Client: The target is cystatin-B from Neopterygii, a member of a family known for inhibiting cysteine proteases: MSMMCGGISAPLDADEDIQKMCDNVKPHAEEKAGKKYDVFTAKTYTTQIVSGTNYFIKIHVGGDDHVHLRVYKKLPCHGGGLELSGMQHSKSLQDPIAYF
The binder is an 88-residue minibinder, and this is the starting design: GEFERMLEAEPVIILNQLLAYLRRKKAEGEPPSEEEFRRFAEKLKYLIRESKKGELMMLAVIEQAKEVFKQAGMSKAQYEEFVRLLRQ

Computed backbone of the complex, before any changes:
């Protein structure tokens, strides 16, 4: 595995807070995808501690289709807020979450 | 300026060291030692005290530590003990 071996643990199950985060950035995800999502259900995620926190989230978008989002949460001391900073399309449930 | 930006970057280093430590303890099947919890907490508290944004930095550290403990597979009780040490 050529990924950052020490930086990725087993993903966590998404909870209500993760779903709220996803709903906040959903319009931007739809803009990037060029389509509307009727299903947008967070399944699992992992994190990376930087100046703020990067969240890498697997989202079910209908059928067998998933997307992976990178959402950056700014530190409170930097004003807070969420930024959709990356997106990967056409993922399956079984595709591992990787840093991107 | 530069010193304050450095103080804001240093908690990231300490939190990632804490994550590595906690992952090691989890892999060993041993709980984190109280002594090591105090050492990590004291390093973070020092940086928070030196920062002009102290309370906001404390909140940021607490939020990020929550993710650290989750990622390392630690219990909520262990996380809460660490937060208690941060706030002493």
């Amino acid at each position: 595995m050529s990924m950052m071996c020490g930086g990725i643990s087993a993903p966590l199950d998404a909870d209500e807070d993760i779903q709220k985060m996803c709903d906040n950035v959903k319009p931007h995800a739809e803009e990037k995808a060029g389509k509307k999502y009727d299903v947008f259900t967070a399944k699992t995620y992992t994190t990376q501690i930087v100046s703020g926190t990067n969240y890498f989230i697997k989202i079910h978008v209908g059928g067998d289709d998933h997307v992976h989002l990178r959402v950056y949460k700014k530190l409170p001391c930097h004003g807070g807020g969420l930024e959709l900073s990356g997106m990967q399309h056409s993922k399956s449930l079984q595709d591992p979450i990787a840093y991107f | 300026g530069e010193f304050e930006r450095m103080l804001e970057a240093e908690p990231v280093i300490i939190l990632n060291q804490l994550l590595a430590y906690l992952r090691r303890k989890k892999a060993e099947g041993e709980p984190p030692s109280e002594e090591e919890f105090r050492r990590f907490a004291e390093k973070l508290k020092y940086l928070i005290r030196e920062s002009k944004k102290g309370e906001l930095m404390m909140l940021a550290v607490i939020e990020q530590a929550k993710e650290v403990f989750k990622q390392a597979g630690m219990s909520k009780a262990q996380y809460e003990e660490f937060v208690r040490l941060l706030r002493q």
Where does it sit on the target?

Consultant: It sits on a strand-and-loop surface. Binder helix 1 runs along the target's I49 and V50, with E8 near H78 at one end and R23 near S9 at the other. Binder helix 3 covers the target's L75, P76 and C77, then passes I49 and Y55 to reach L12 and D15. No laboratory affinity measurement supports anything said here about binding: the structures and the outcomes are both computed.

Client: The first step makes two mutations in binder helix 3, A60->V and E67->L. What happens?

Consultant: The pair is a poorer predicted binder than the starting design, which stays the template. A60 lies against the target's L75 and P76, and E67 against Y55. The variant has no reliable modelled pose, so its new contacts can't be read. One inference is that leucine gives up the polar end that glutamate offers beside the tyrosine, but the two mutations aren't separated.

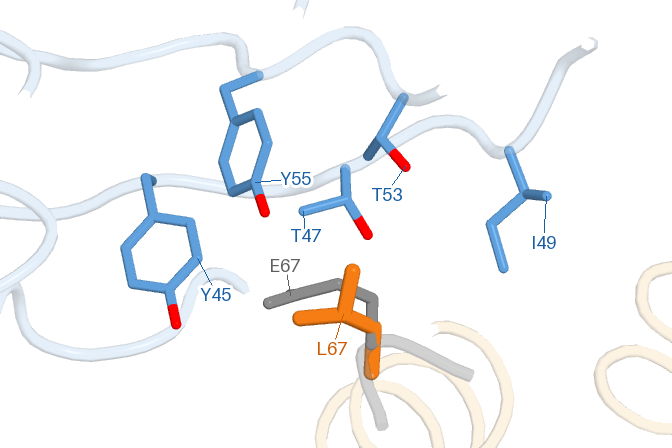
Close-up of E67->L, with the old side chain gray, the new one orange and the target's Y45, T47, I49, T53 and Y55 blue. Throughout, dashed lines are the polar contacts of just the one model drawn; the description keeps to bonds found in a majority of the models.

Client: Next, N16->S in helix 1 and Q71->R in helix 3, on the same template?

Consultant: The calculation strongly disfavors this pair, and the template is unchanged. In the template, the N16 side chain hydrogen-bonds to the backbone of the target's I49, while Q71 hydrogen-bonds to S9 and T46 and rests against L12. The model doesn't settle on a pose for the variant. Serine is shorter than asparagine, and arginine is larger than glutamine and charged, so either swap could plausibly upset these polar contacts.

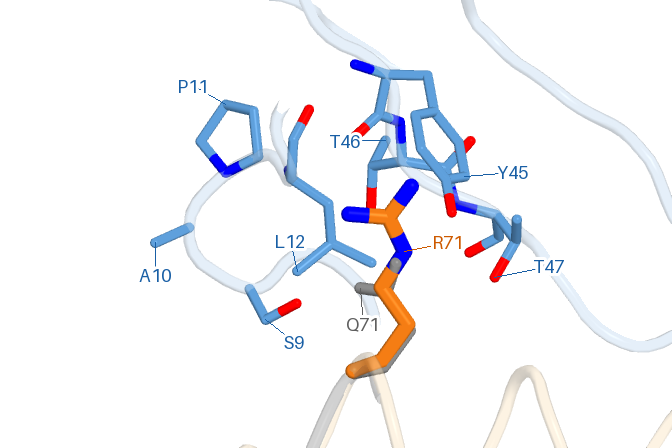
Close-up of Q71->R, laid onto the earlier design's pose, with the target's S9, A10, P11, L12, Y45, T46 and T47.

Client: Then A60->T with E67->R?

Consultant: This is a much poorer predicted binder, so the starting design remains the template. The same two spots are involved: A60 against the target's L75 and P76, E67 against Y55. Again the pose is too uncertain to show what replaces them. Threonine is bulkier than alanine and arginine reverses the charge at 67; either may contribute, and the step can't say which.

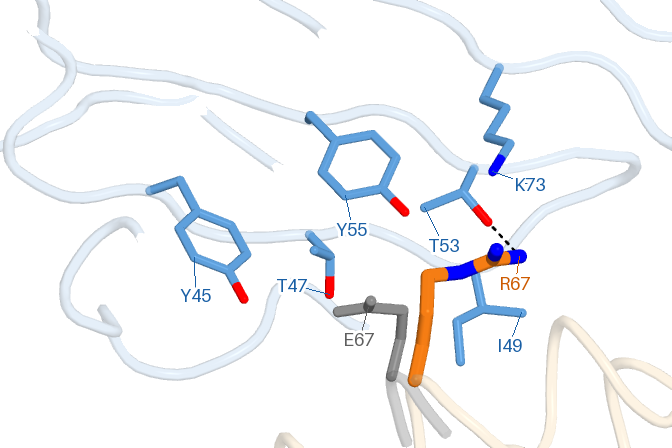
Close-up of E67->R, with the target's Y45, T47, I49, T53, Y55 and K73.

Client: What about R23->Q in helix 1 together with A60->S in helix 3?

Consultant: The calculation favors this pair by a wide margin, and both mutations enter the template. Q23 keeps the hydrogen bond to the target's S9 and gains contact with M4. S60 still touches L75, loses P76, and hydrogen-bonds to the backbone of C77, a bond that binder K53 made before and now gives up. Nearby, M57 reaches C77 and E63 reaches P76. A likely reason is that serine adds a polar group at 60 with little extra bulk, though R23->Q may share the credit.

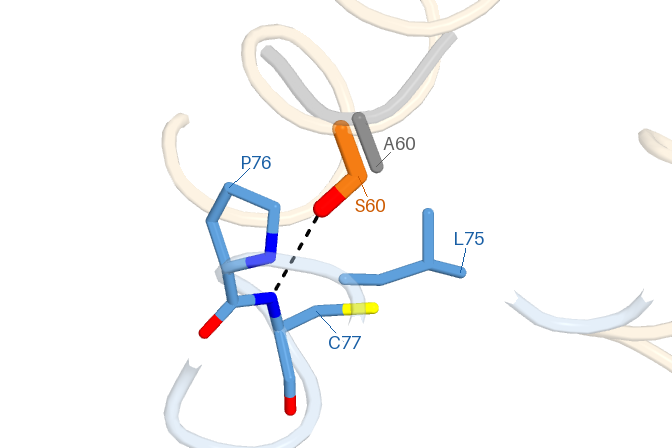
Close-up of A60->S, with the target's L75, P76 and C77.

Client: On that new template, E8->R in helix 1 and Q64->F in helix 3?

Consultant: Predicted binding is far poorer, and the template stands. E8 hydrogen-bonds to the target's H78 and lies against it. Q64 is a busy residue: it touches I49 and L75 and hydrogen-bonds to T53 and to the backbone of V50 and G52. The variant's contacts can't be trusted, but a phenylalanine side chain can't form such hydrogen bonds, which may explain part of the loss. The charge reversal at 8 is confounded with it.

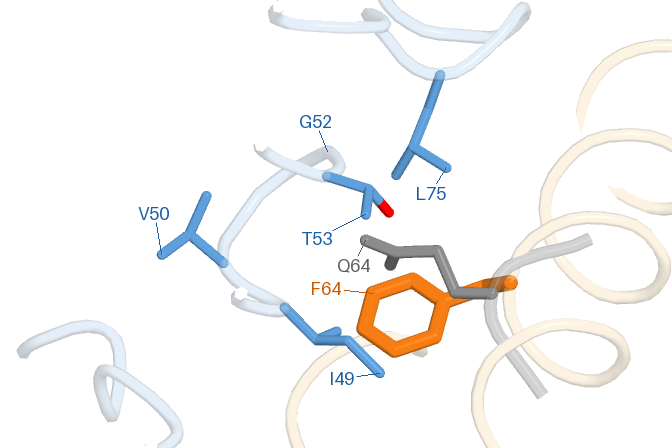
Close-up of Q64->F, with the target's I49, V50, G52, T53 and L75.

Client: S60->D and E63->W, both in helix 3?

Consultant: Strongly disfavored by the calculation; neither is kept. This time the new contacts are visible. D60 touches the target's L75 and P76 but no longer bonds to the backbone of C77. E63 had a salt bridge with K73 and contact with P76; W63 only lies against K73. Elsewhere, L56 and M57 lose C77, and K70 loses its hydrogen bond to Y45. Tryptophan has no charge to pair with the lysine, a plausible contribution to the drop.

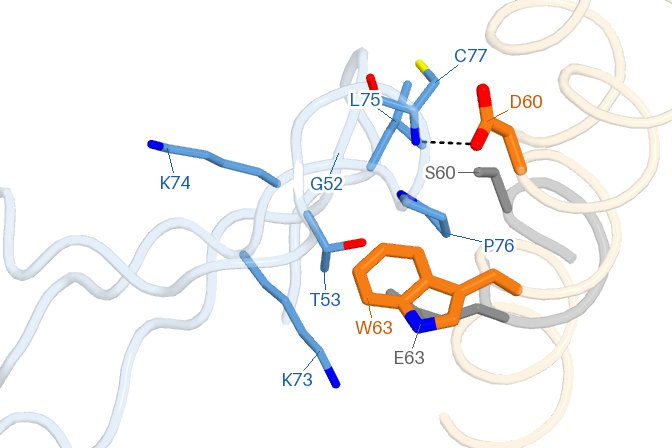
Close-up of E63->W and S60->D, with the target's G52, T53, K73, K74, L75, P76 and C77.

Client: How does the template take L56->R with E67->F?

Consultant: Badly: it becomes a much poorer predicted binder, and the template doesn't move. L56, at the start of helix 3, covers the target's P76 and C77. E67 now hydrogen-bonds to Y55 as well as touching it. No dependable pose emerges for the variant. Arginine puts a charge where a greasy side chain was, and phenylalanine removes a hydrogen-bonding group, so both are suspects.

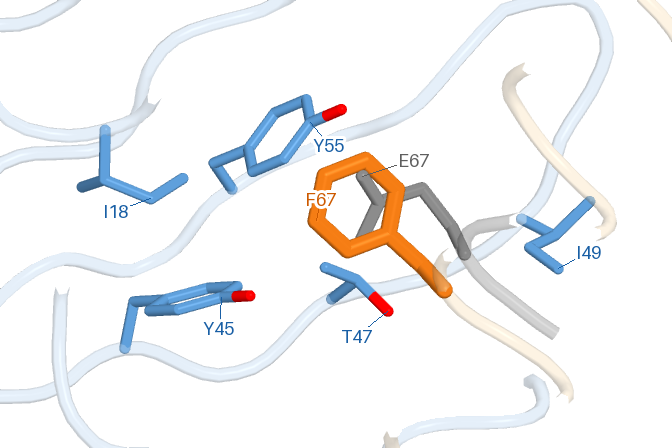
Close-up of E67->F, with the target's I18, Y45, T47, I49 and Y55.

Client: And S60->E with E67->K?

Consultant: This pair is also far less favored than the template, which is retained. S60 would give up its contact with the target's L75 and its bond to the backbone of C77; E67 would give up its contact and hydrogen bond with Y55. What forms instead is unclear from the model. The inference is that 60 has little room for a longer, charged side chain, but the charge reversal at 67 could matter just as much.

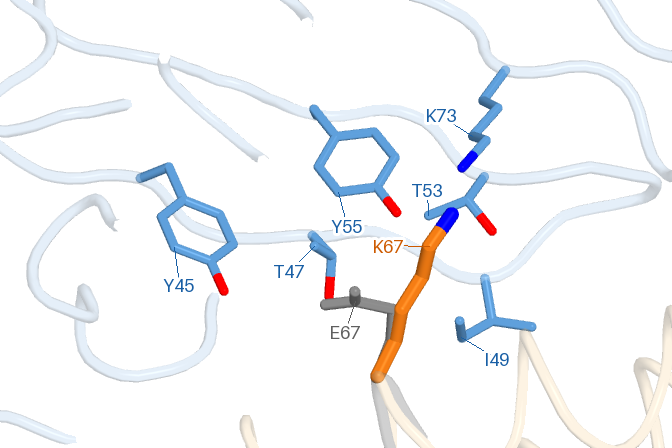
Close-up of E67->K, laid onto the earlier design's pose, with the target's Y45, T47, I49, T53, Y55 and K73.

Client: Now two reductions in size: V12->A in helix 1 and S60->G in helix 3?

Consultant: The result is a better predicted binder, and the template takes both. On paper the mutated residues lose contact: A12 keeps the target's V50 but not I49, and G60 only grazes P76, without the bond to C77. Others gain: L15 meets I49, K53 meets C77 and E67 meets T47, while E63 gives up P76. Smaller side chains may let neighboring residues settle closer, but the contacts alone don't prove it.

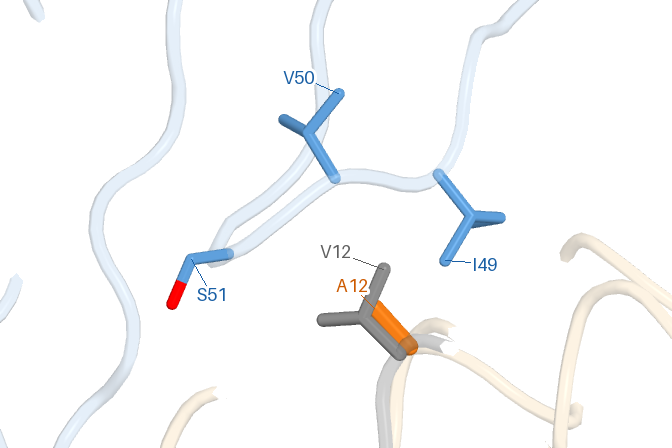
Close-up of V12->A, with the target's I49, V50 and S51.

Client: With A12 and G60 in place, M57->T and Q64->Y in helix 3?

Consultant: The calculation disfavors them heavily, and the template holds. M57 rests on the target's C77. Q64 touches I49 and hydrogen-bonds to T53 and to the backbone of V50 and G52. The variant's placement is unresolved. Tyrosine does carry a hydroxyl, but it is a bulky aromatic and may not replace glutamine's several bonds; the shorter threonine at 57 is a second possible cause.

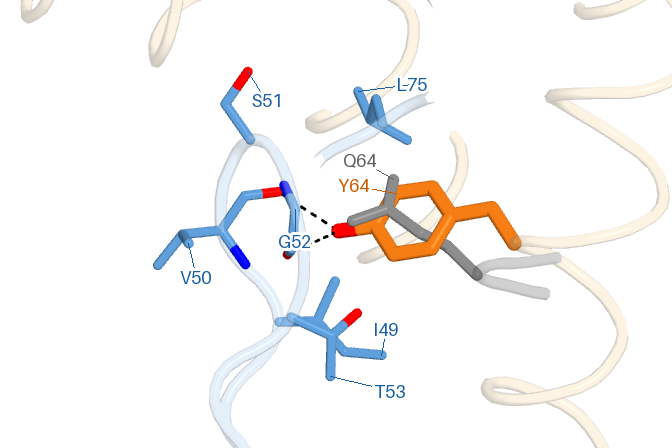
Close-up of Q64->Y, with the target's I49, V50, S51, G52, T53 and L75.

Client: M57->Q and E63->W?

Consultant: A poorer predicted binder, so the template is kept. Q57 has no lasting contact with the target, where M57 had C77. W63 lies against K73 and P76, but the salt bridge that E63 made with K73 is gone, and E67 loses T47. More surface contact at 63 doesn't seem to make up for the lost charge pairing, though the change at 57 clouds that reading.

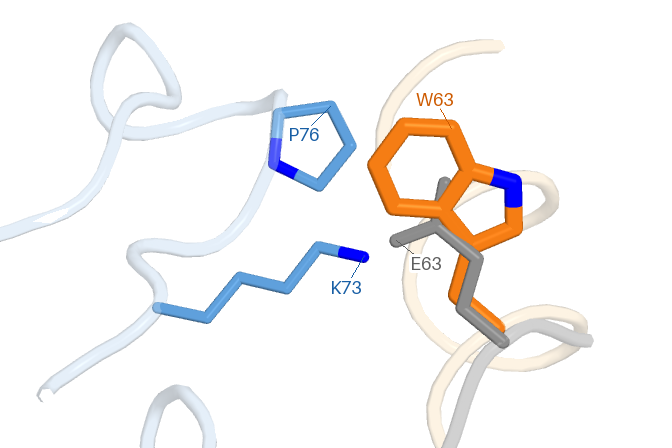
Close-up of E63->W, with the target's K73 and P76.

Client: L56->I and K70->Q look milder. How do they fare?

Consultant: Much worse than the template, which stays. I56 touches the same target residues as L56, P76 and C77. Q70 keeps the hydrogen bond to Y45 but loses the salt bridge with D15, since glutamine has no charge. That loss is the clearest visible difference and a reasonable suspect, although a subtler effect of isoleucine's shape can't be excluded.

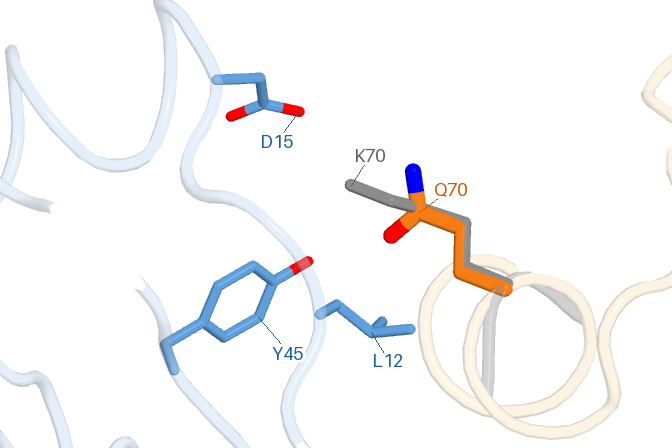
Close-up of K70->Q, with the target's L12, D15 and Y45.

Client: L15->H in helix 1 with E63->T in helix 3?

Consultant: Strongly disfavored, and not carried forward. L15 lies on the target's I49, and E63 holds the salt bridge with K73. The new contacts can't be assigned with confidence. Histidine is more polar than leucine, a weaker match for isoleucine, and threonine can't pair with the lysine's charge; the step doesn't weigh one against the other.

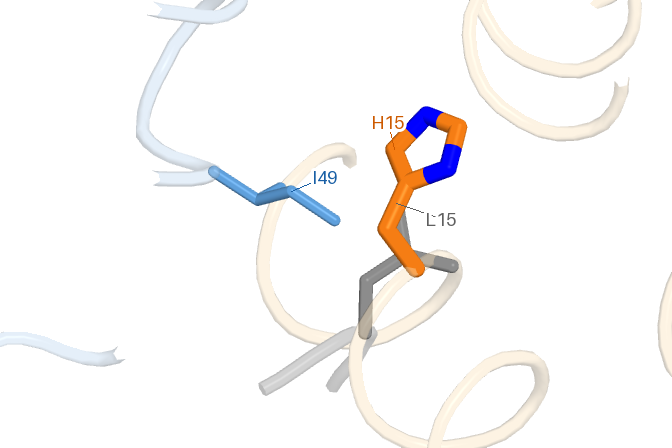
Close-up of L15->H, with the target's I49.

Client: Q23->T and E63->I?

Consultant: By the prediction, this binds far less well than the template, which remains. Q23 only brushes the target's S9 at this stage, and T23 makes no lasting contact. I63 lies against P76, but the salt bridge between E63 and K73 disappears. The lost charge pairing is the more visible change, so it is the likelier cause, not a proven one.

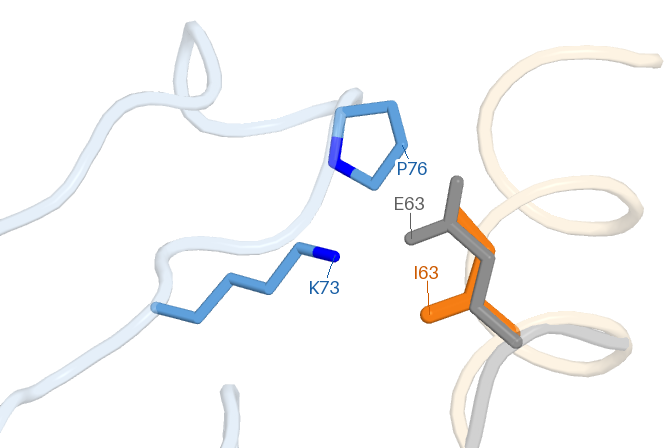
Close-up of E63->I, with the target's K73 and P76.

Client: P11->Q in helix 1 and K76->R in helix 4?

Consultant: The calculation favors the pair, and both join the template. Q11 just grazes the target's L75, where P11 had no steady contact; position 76 has none before or after. Elsewhere, E8 now touches L75 and H78, Q23 regains its hydrogen bond to S9, and K53 loses C77. These small shifts don't really explain the gain, nor show which mutation matters.

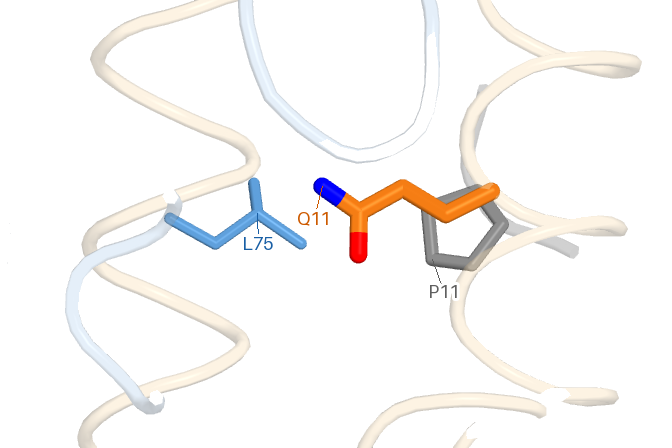
Close-up of P11->Q, with the target's L75.

Client: And Q11->R with Q23->R, both in helix 1?

Consultant: This is a poorer predicted binder, and the template keeps both glutamines. Yet the new residues touch more: R11 lies on the target's L75, and R23 bonds to S9 and to the backbone of G7. Meanwhile A12 loses V50, E67 trades its hydrogen bond to Y55 for contact with Y45, and Q64 swaps the backbone of V50 for that of S51. Perhaps the larger, charged side chains gain at the edge at the expense of the center.

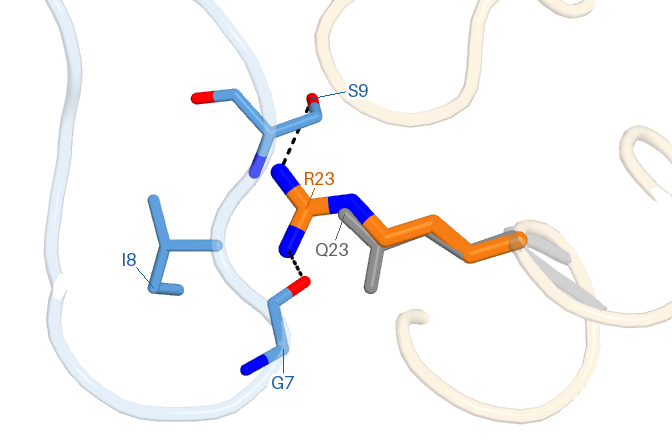
Close-up of Q23->R, with the target's G7, I8 and S9.

Client: Which design is the overall best, then?

Consultant: The template holding P11->Q, V12->A, R23->Q, A60->G and K76->R. It is a far better predicted binder than the starting design, and its modelled interface is confident: GEFERMLEAEQAIILNQLLAYLQRKKAEGEPPSEEEFRRFAEKLKYLIRESKKGELMMLGVIEQAKEVFKQAGMSRAQYEEFVRLLRQ

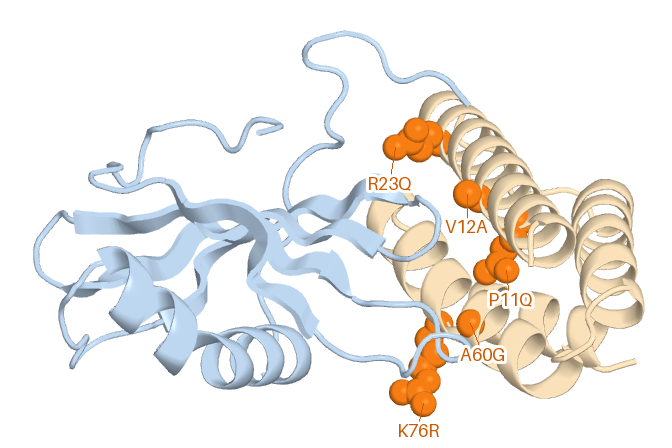
The whole final complex, with the target pale blue, the binder pale orange and the side chains that differ from the start as orange spheres.

Client: So what does this target want from a binder?

Consultant: The predictions favor a polar and charged framework around a few greasy contacts. Glutamate suits 63, facing the target's K73, and 67, facing Y55: every replacement tried at either position is disfavored. Lysine suits 70, where it pairs with D15. Glutamine at 64 serves the I49 to T53 stretch, and both aromatics tried there do poorly. E8, N16 and Q71 also look worth keeping for their hydrogen bonds, each on the evidence of one paired step.

Leucine is favored at 15, against I49, and at 56, against P76 and C77. Methionine at 57 is a weaker case, since it makes no listed contact in the final design. Position 60 seems to want something small: serine and then glycine appear in favored steps, while valine, threonine, aspartate and glutamate appear in disfavored ones. Alanine at 12 and glutamine at 23 come with gains too.

What to avoid, then, is bulk or charge at 60, loss of the acid at 63 or 67, and aromatics at 64. Every step pairs two mutations, so these are leanings rather than isolated effects, and the benefit of Q11 and R76 remains unexplained.